# Side-chain swaps in a nanobody against a class I SAM-dependent methyltransferase

A phenylalanine in the target's N-terminal loop is the landmark of this site, contacted by both CDR1 and CDR3 of the starting nanobody. The target is a class I SAM-dependent methyltransferase from Hyphomicrobiales, possibly a single domain of it. All structures and binding effects described here come from computation rather than experiment.

Target sequence: MGLTDFAGLHILEIGPLEAAHTYRLEQMGAASVTCVEASAEAWLKCLVVKELLGLNRSKFLLGDAMGFLEAELRRFDVVFCSGVLYHMSDPIRLIRAIAGASDRCFVWTHVYHPDRHPVPFEASSVEREGVTFDYWTHRYGSKEALHWGGIDPTAAWLTKEDVLRAFSACGLSAVNFIEDQANHPNGPAIMFTASRP

Starting binder sequence: DVQLQESGGGSVQAGGSLTLSCTASGLMYFLYSMGWYRQAPGKERELIATITSRGSTKYKDSVQGRFIITRDNTGDNTKSTVTLQMNRLKPEDTAVYYCNTHNHLFNRDTWGQGTRVTVSS

Folding the sequences together gives this model.
Amino acid sequence: MGLTDFAGLHILEIGPLEAAHTYRLEQMGAASVTCVEASAEAWLKCLVVKELLGLNRSKFLLGDAMGFLEAELRRFDVVFCSGVLYHMSDPIRLIRAIAGASDRCFVWTHVYHPDRHPVPFEASSVEREGVTFDYWTHRYGSKEALHWGGIDPTAAWLTKEDVLRAFSACGLSAVNFIEDQANHPNGPAIMFTASRP
Amino acid sequence: DVQLQESGGGSVQAGGSLTLSCTASGLMYFLYSMGWYRQAPGKERELIATITSRGSTKYKDSVQGRFIITRDNTGDNTKSTVTLQMNRLKPEDTAVYYCNTHNHLFNRDTWGQGTRVTVSS
């Protein structure tokens, strides 16, 4: 019964992380799951899981999620973006790309909070989608940068408010907020869904 | 669709306790909140308590402190059981109680059959 929640749907999963959610999406009836992973190490783990669990409706692509989305003309019924946004040097560009690919998404991300930040951040203002946002940028060590597949070892975190403003500015303004994890061990995080009204 | 299995209703004297249980199968647990609603005769169905996959709870003011909702996710997260412990029951708690799941991605609610709770004075 719950195994039909995704029946017939075409799903994009950005950063599939060991394919645990990918397995569940197939079990719940997804017609296809396209997964884009920037880390070669994580991607190889996904391929092992695909073989062990027989994930025949899932495809795991090694690559830059931004480049994939900007080149991809196909739309998806749902985009899953869990654990990715806070690793991006330009998170709002990714949000725009997600909104161009689907009318509905699930998001989990760390957010910047002035009282709880796990690393030093540098602030800057950017204008995207006609709106001003604050980027809270930090630099990875060289090993972390290689793991996340980026050539620029920086990531910009957004406040909770700016994450939601960015999705709204990109057209995914109908938000179902699931959880605020203010005390997450690796820094504050939020979980929500966003859709086009 | 999610399948819901409810149990635990019945009759009790005022001041007594009852425990309601509901098991949902087929979940990607983090997408779903679970909860309990009730409907007294001639009244609209009202939310009593909800619990997220991570254990965050919310209660209607009239039951806060008397009712306790808990949730256990089992079977590699394909089953979730929600329990409503109802203490110090009052005659105004008499109603049909419904288990609910809410899918946050599609805004879809699934309802149990309902189980009757009767509190005698």
């Amino acid at each position: 019964m719950g195994l039909t929640d995704f029946a017939g749907l075409h799903i994009l999963e950005i950063g599939p992380l060991e394919a645990a959610h990918t397995y569940r999406l197939e079990q719940m009836g997804a017609a296809s799951v396209t997964c884009v992973e920037a880390s070669a190490e994580a991607w190889l783990k996904c391929l092992v899981v695909k073989e062990l669990l027989g994930l025949n409706r899932s495809k795991f692509l090694l690559g830059d999620a931004m480049g994939f989305l900007e080149a991809e003309l196909r739309r998806f019924d749902v985009v899953f973006c869990s654990g990715v946004l806070y690793h991006m040097s330009d998170p709002i560009r990714l949000i725009r790309a997600i909104a161009g690919a689907s009318d509905r998404c699930f998001v989990w991300t760390h957010v910047y909070h002035p009282d709880r930040h796990p690393v030093p951040f540098e602030a800057s203002s950017v204008e995207r989608e006609g709106v001003t946002f604050d980027y809270w940028t930090h630099r990875y060590g060289s090993k972390e940068a290689l793991h996340w597949g980026g050539i620029d070892p920086t990531a910009a975190w957004l406040t909770k408010e700016d994450v939601l403003r960015a999705f709204s500015a990109c057209g995914l303004s109908a938000v179902n907020f699931i959880e605020d994890q203010a005390n997450h061990p690796n820094g504050p995080a939020i979980m929500f869904t966003a859709s086009r009204p | 669709d999610v399948q819901l299995q409810e149990s635990g209703g019945g009759s009790v004297q005022a001041g007594g306790s009852l425990t309601l249980s509901c098991t949902a199968s087929g979940l990607m647990y983090f997408l779903y909140s679970m909860g309990w609603y009730r409907q007294a005769p001639g009244k609209e169905r009202e939310l009593i308590a909800t619990i997220t996959s991570r254990g965050s709870t919310k209660y209607k003011d009239s039951v806060q402190g008397r009712f306790i909702i808990t949730r256990d996710n089992t079977g590699d997260n394909t089953k979730s059981t929600v329990t409503l412990q109802m203490n110090r029951l009052k005659p105004e708690d008499t109603a049909v109680y419904y288990c609910n799941t809410h899918n946050h991605l599609f805004n879809r609610d699934t309802w149990g059959q309902g189980t009757r709770v009767t509190v005698s004075s």

Residues are numbered sequentially along each chain, not by an antibody scheme. The site comprises the target's N-terminal loop (including D5 and F6), a helical stretch (H21, R24, M28) and a set of strands (including V78, F80, R104, F106 and N176 to E179). Each mutant is built on the best design so far and compared with it.

## L31Y

L31Y is evaluated for its effect on binding, and the prediction is favorable. In CDR1, the leucine packs against target F6 and F106. Tyrosine gives up F106 but keeps F6, and it both packs against and hydrogen-bonds to target D5. A ring tipped with a hydroxyl plausibly suits a spot where an aromatic residue adjoins a carboxylate. Contacts also shift elsewhere, with binder M28 leaving target H21 and R24. The swap is carried forward.

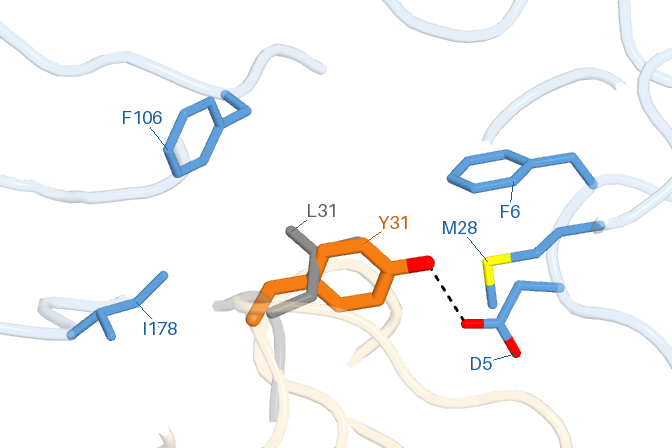
L31Y near target D5, F6 and F106, with the old side chain in gray, the new one in orange and target residues in blue. Each close-up shows one of several predicted models, with close polar atoms joined by dashes; some don't hold up in repeat predictions, and the text doesn't count them.

## L105F

The L105F mutant is predicted to bind the target far worse. The CDR3 leucine sits among target F6, V78, R104 and T193, while its backbone hydrogen-bonds to R104. With phenylalanine, no reliable binding arrangement emerges. The ring is probably too large or rigid for this space, and leucine stays.

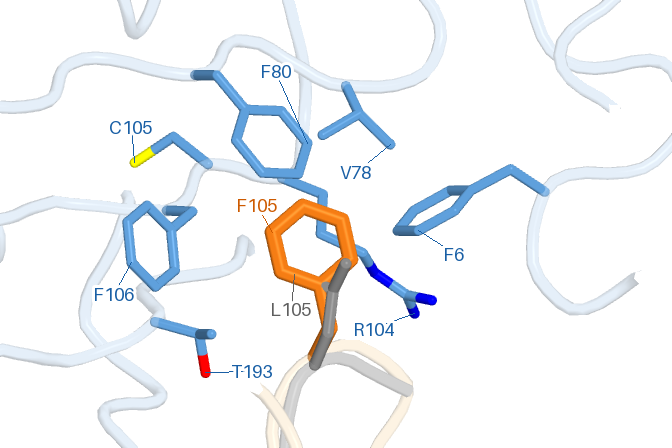
L105F with target F6, V78, F80, R104 and T193.

## R54K

R54K leaves the binder's modelled hold on the target looser. The CDR2 arginine packs against target E179 and forms a salt bridge with it. Lysine retains only the packing, although binder S56 gains a hydrogen bond to E179. Keeping the positive charge thus does not preserve the bridge, and the swap is dropped.

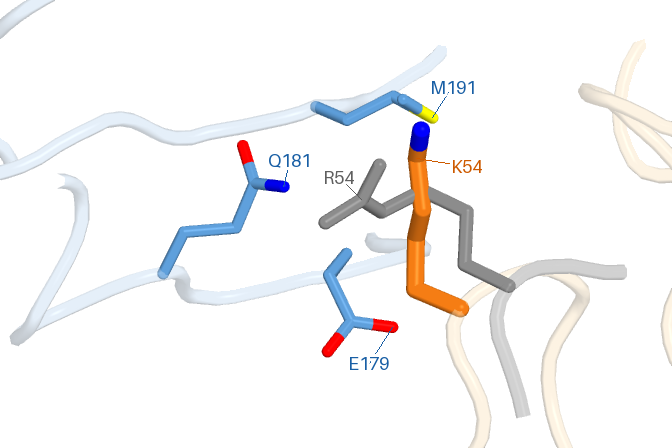
R54K beside target E179, Q181 and M191.

## F106M

Relative to the best design so far, F106M is computed to strongly disfavor complex formation. Binder F106, in CDR3, lies against target D5, F6, L9, V78 and R104. The methionine mutant cannot be placed on the target with confidence. A flexible chain may be a poor substitute for a broad ring here, so phenylalanine is retained.

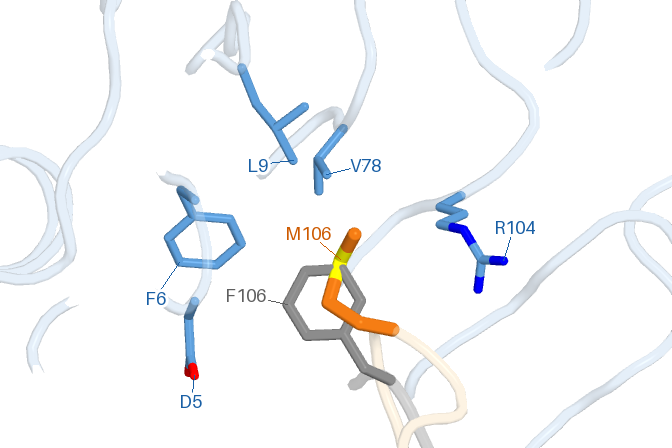
Binder swap F106M among target D5, F6, L9, V78 and R104.

## R54Y

R54Y pushes predicted binding neither up nor down appreciably. Tyrosine forfeits the salt bridge but packs against target E179, Q181 and M191, and binder S56 again hydrogen-bonds to E179. The bridge appears dispensable, and the wider contact brings no net gain. Arginine remains.

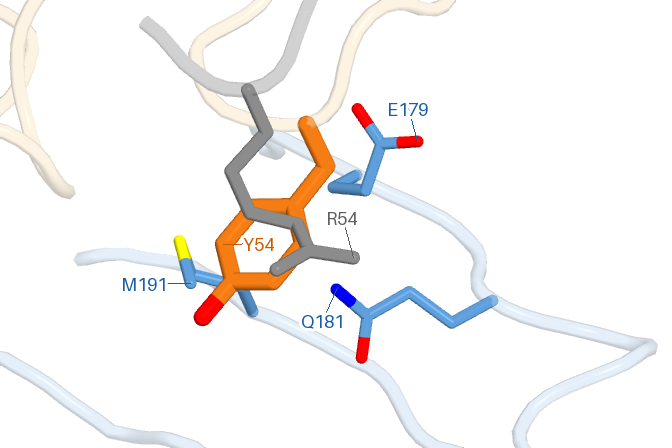
R54Y beside target E179, Q181 and M191.

## N103D

Assessed computationally, N103D underperforms the best design so far. The CDR3 asparagine hydrogen-bonds to target D5, whereas aspartate places a negative charge close to that carboxylate. Binder Y31 also loses its packing against D5. Replacing a hydrogen-bond donor with a repelling charge is the likely cause, and the swap is not kept.

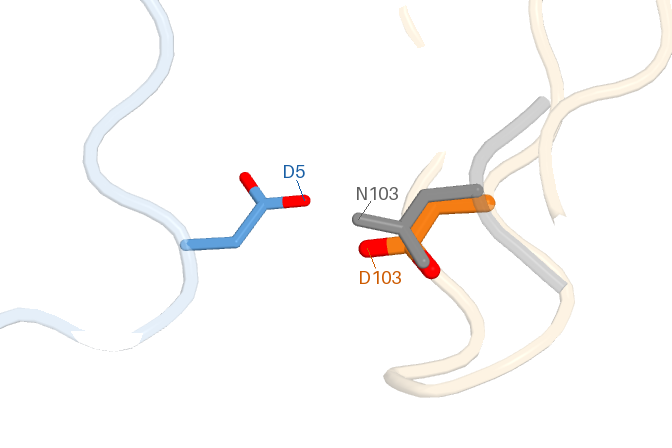
N103D next to target D5.

## R54L

R54L is tested for its effect on binding, and the computed call is neutral. Leucine simply packs against target E179, with binder S56 once more supplying a hydrogen bond. Since both uncharged replacements are tolerated, loss of the salt bridge cannot by itself explain why lysine fares worse, and the contacts leave that difference unresolved. Arginine stays.

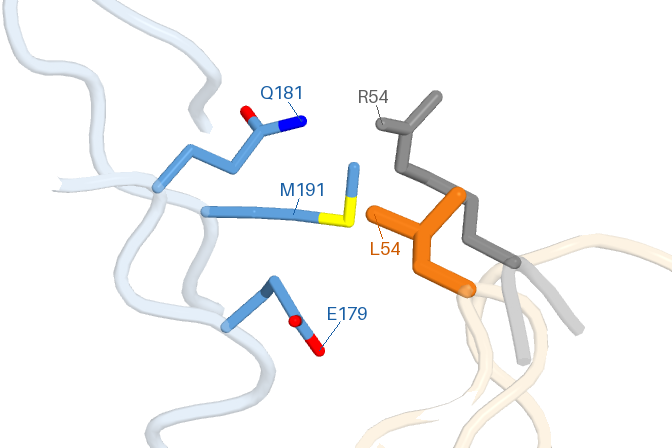
R54L beside target E179, Q181 and M191.

## N107Q

The N107Q mutant is expected to bind the target better. In the best design so far, this CDR3 asparagine only grazes target N176. Glutamine packs against N176 and hydrogen-bonds to target R104. Its extra methylene presumably brings the amide within reach of a donor. The swap joins L31Y.

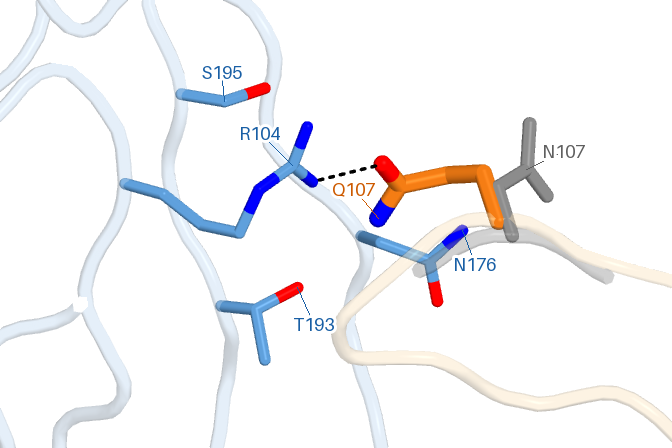
N107Q with target R104, N176, T193 and S195.

## M28L

M28L leaves the predicted hold on the target about as it was. At this stage binder M28, in CDR1, has no persistent contact with the target, and leucine merely brushes target L3. Neither side chain seems to contribute much in this arrangement, and methionine is kept.

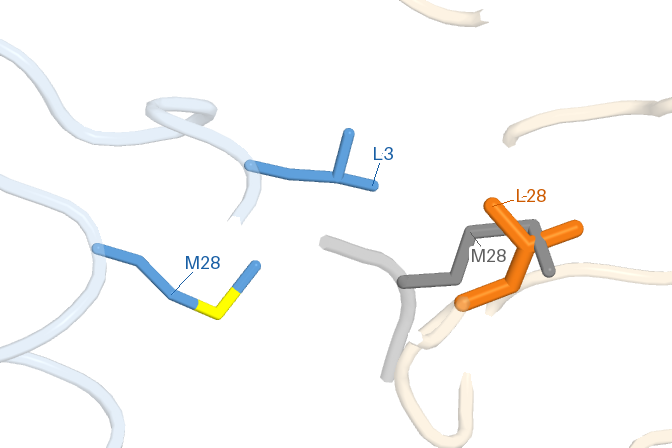
Binder swap M28L near target L3 and M28.

## Y31P

Against the best design so far, Y31P appears in the model to strongly disfavor association. The tyrosine's hydrogen bond to target D5 and its packing on D5 and F6 disappear, leaving proline in marginal contact with target F106. Binder Y29 also loses its contacts with target H21 and M28. Proline restricts the backbone and lacks an amide hydrogen, so it may distort CDR1 as well as removing the aromatic ring. Tyrosine stays.

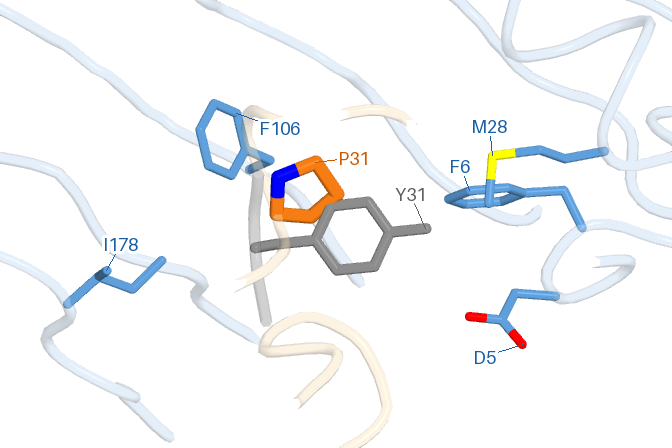
Y31P near target D5, F6 and F106.

## H104N

H104N pushes predicted binding sharply downward. The CDR3 histidine hydrogen-bonds to target N176 and packs against N176 and I178, with a backbone hydrogen bond to T193. Asparagine keeps all of these and adds a backbone hydrogen bond to N176, so the local contacts do not explain the loss. Farther away, binder Y29 loses target H21 and R24 while binder M28 moves onto them. The swap is discarded.

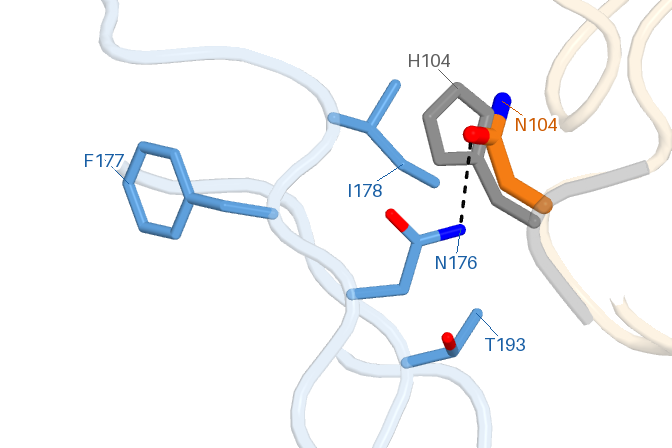
H104N with target N176, F177, I178 and T193.

## T52H

In the computed comparison, T52H falls short of the best design so far. The CDR2 threonine makes only slight contact with target I178 and E179. Histidine packs against I178 and hydrogen-bonds to E179, so the contacts alone would suggest the opposite result. The larger ring may carry a cost in crowding or desolvation. Threonine is retained.

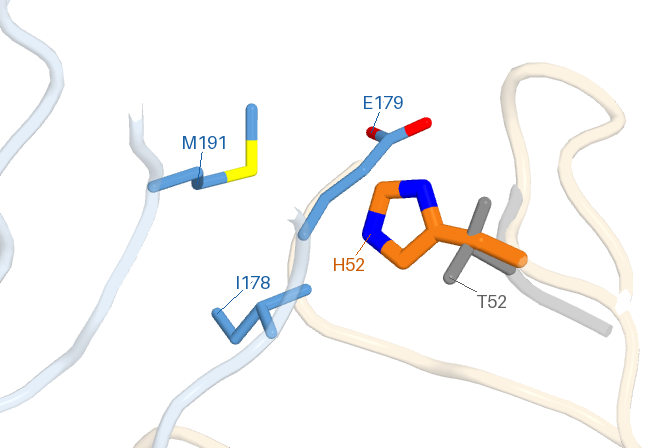
T52H near target I178, E179 and M191.

## G26V

G26V is examined for its effect on binding, and the modelled verdict is favorable. The CDR1 glycine has no lasting target contact, whereas valine packs against target G2 and L3. Binder L27 loses its contact with target M28. A small hydrophobic side chain plausibly gives the target's N-terminal loop a surface to rest on. The swap is carried forward with L31Y/N107Q.

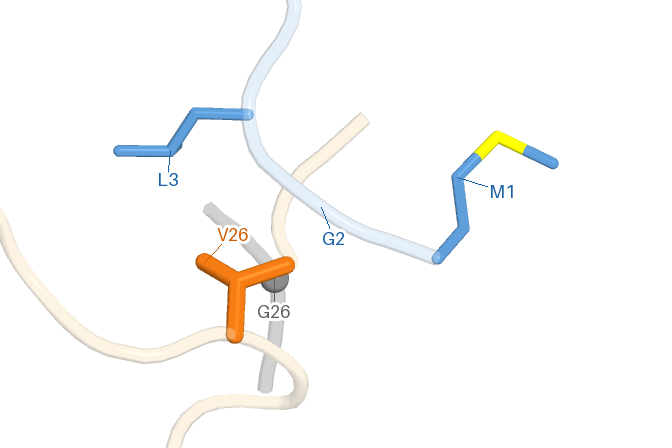
G26V beside target M1, G2 and L3.

## M28L revisited

Made alongside V26, M28L is predicted to bind the target worse. The methionine still lacks a stable contact, but leucine now packs against target H21, R24, L25 and M28, and binder L27 and Y31 gain contacts too. In exchange, binder Y29 loses its hydrogen bond to H21 and its packing on R24, and V26 loses target G2. This rearrangement of CDR1 seems to cost more than it gains. The same swap was neutral earlier, so its effect appears to depend on its neighbors. Methionine stays.

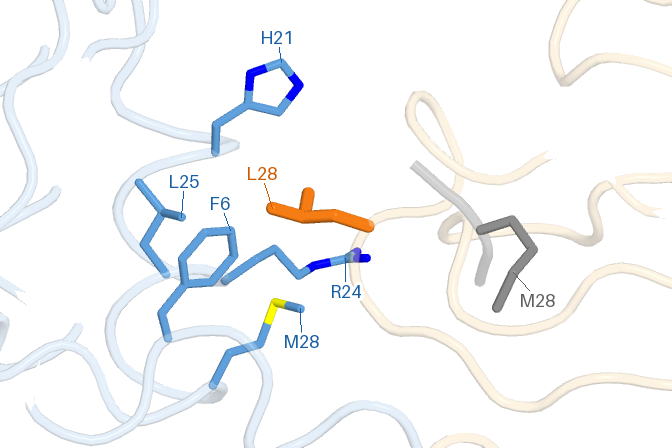
Binder swap M28L with target F6, H21, R24, L25 and M28, the old binder overlaid on the new pose.

## F106L

F106L leaves the binder's expected grip on the target much looser. The phenylalanine spans target D5, F6, L9, V78 and R104, and leucine, like methionine, yields no trustworthy model of the complex. Hydrophobicity alone therefore seems insufficient, and the size and flat shape of the ring probably matter. The swap is dropped.

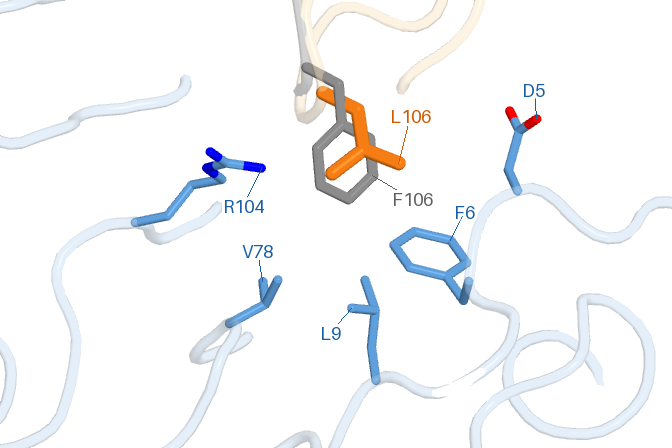
Binder swap F106L among target D5, F6, L9, V78 and R104.

## F30T

Compared with the best design so far, F30T is modelled as strongly disfavoring the complex. The CDR1 phenylalanine packs into an aromatic cluster of target H21, F80 and F106. Threonine makes only glancing contact with target H21, F106 and M191, and the binder shifts on the target. A short polar side chain likely leaves the cluster unfilled, so phenylalanine remains.

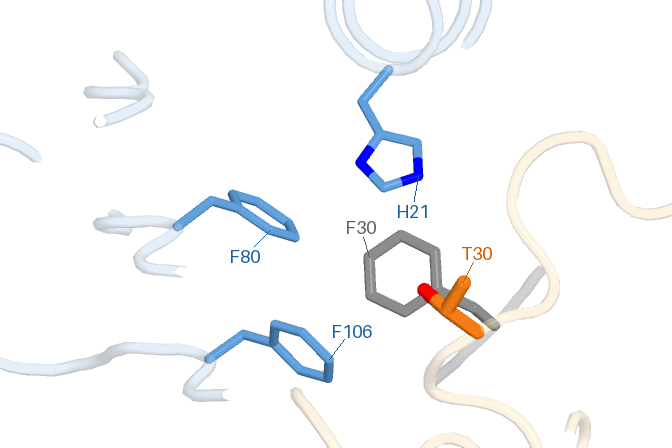
F30T with target H21, F80 and F106.

## Y32W

Y32W moves computed binding downward. The CDR1 tyrosine packs against target L3 and D5 and hydrogen-bonds to D5, while tryptophan scarcely reaches D5. The bulkier indole apparently cannot position its donor as the tyrosine hydroxyl does. The swap is not adopted.

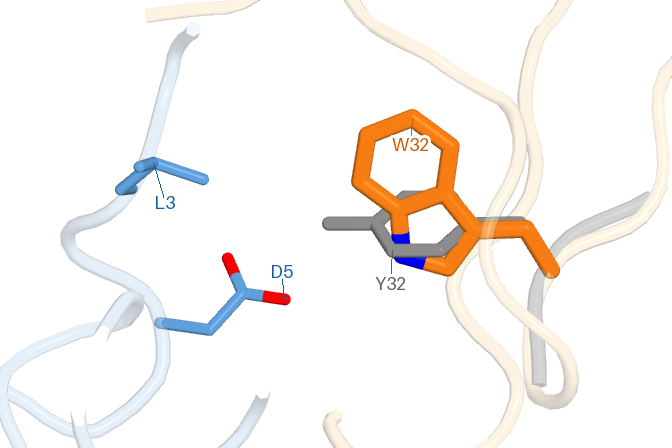
Y32W near target L3 and D5.

## Final design

The best design overall is G26V/L31Y/N107Q. It is predicted to bind far better than the starting nanobody, and its interface is modelled with confidence.

Final binder sequence: DVQLQESGGGSVQAGGSLTLSCTASVLMYFYYSMGWYRQAPGKERELIATITSRGSTKYKDSVQGRFIITRDNTGDNTKSTVTLQMNRLKPEDTAVYYCNTHNHLFQRDTWGQGTRVTVSS

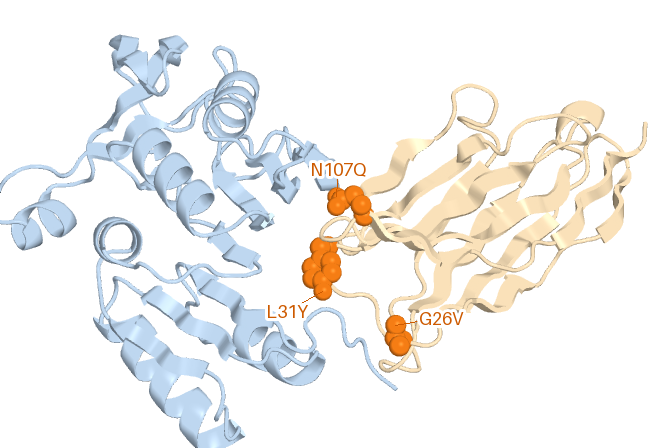
The final complex, with the target in pale blue, the binder in pale orange and side chains that differ from the start as orange spheres.

## What the target wants from a binder

The predictions favor a closely fitted hydrophobic core: binder L105 and F106 against target F6, V78 and R104, and binder F30 in the target's aromatic cluster. Around target D5 they favor neutral hydrogen-bond donors, namely binder Y31, Y32 and N103. Along the strands they favor histidine at binder position 104 and a glutamine at 107 that can reach target R104, while valine at 26 covers target G2 and L3. Binder position 54 is more permissive, accepting arginine, tyrosine or leucine, though lysine fares worse.

The predictions argue against a larger ring at binder position 105, aliphatic replacements at 106, a small polar residue at 30, proline at 31, tryptophan at 32 and a negative charge beside target D5. Swaps that pull binder Y29 away from target H21 also accompany weaker predicted binding. Added contacts are no guarantee of a computed gain, as T52H and the later M28L mutant show.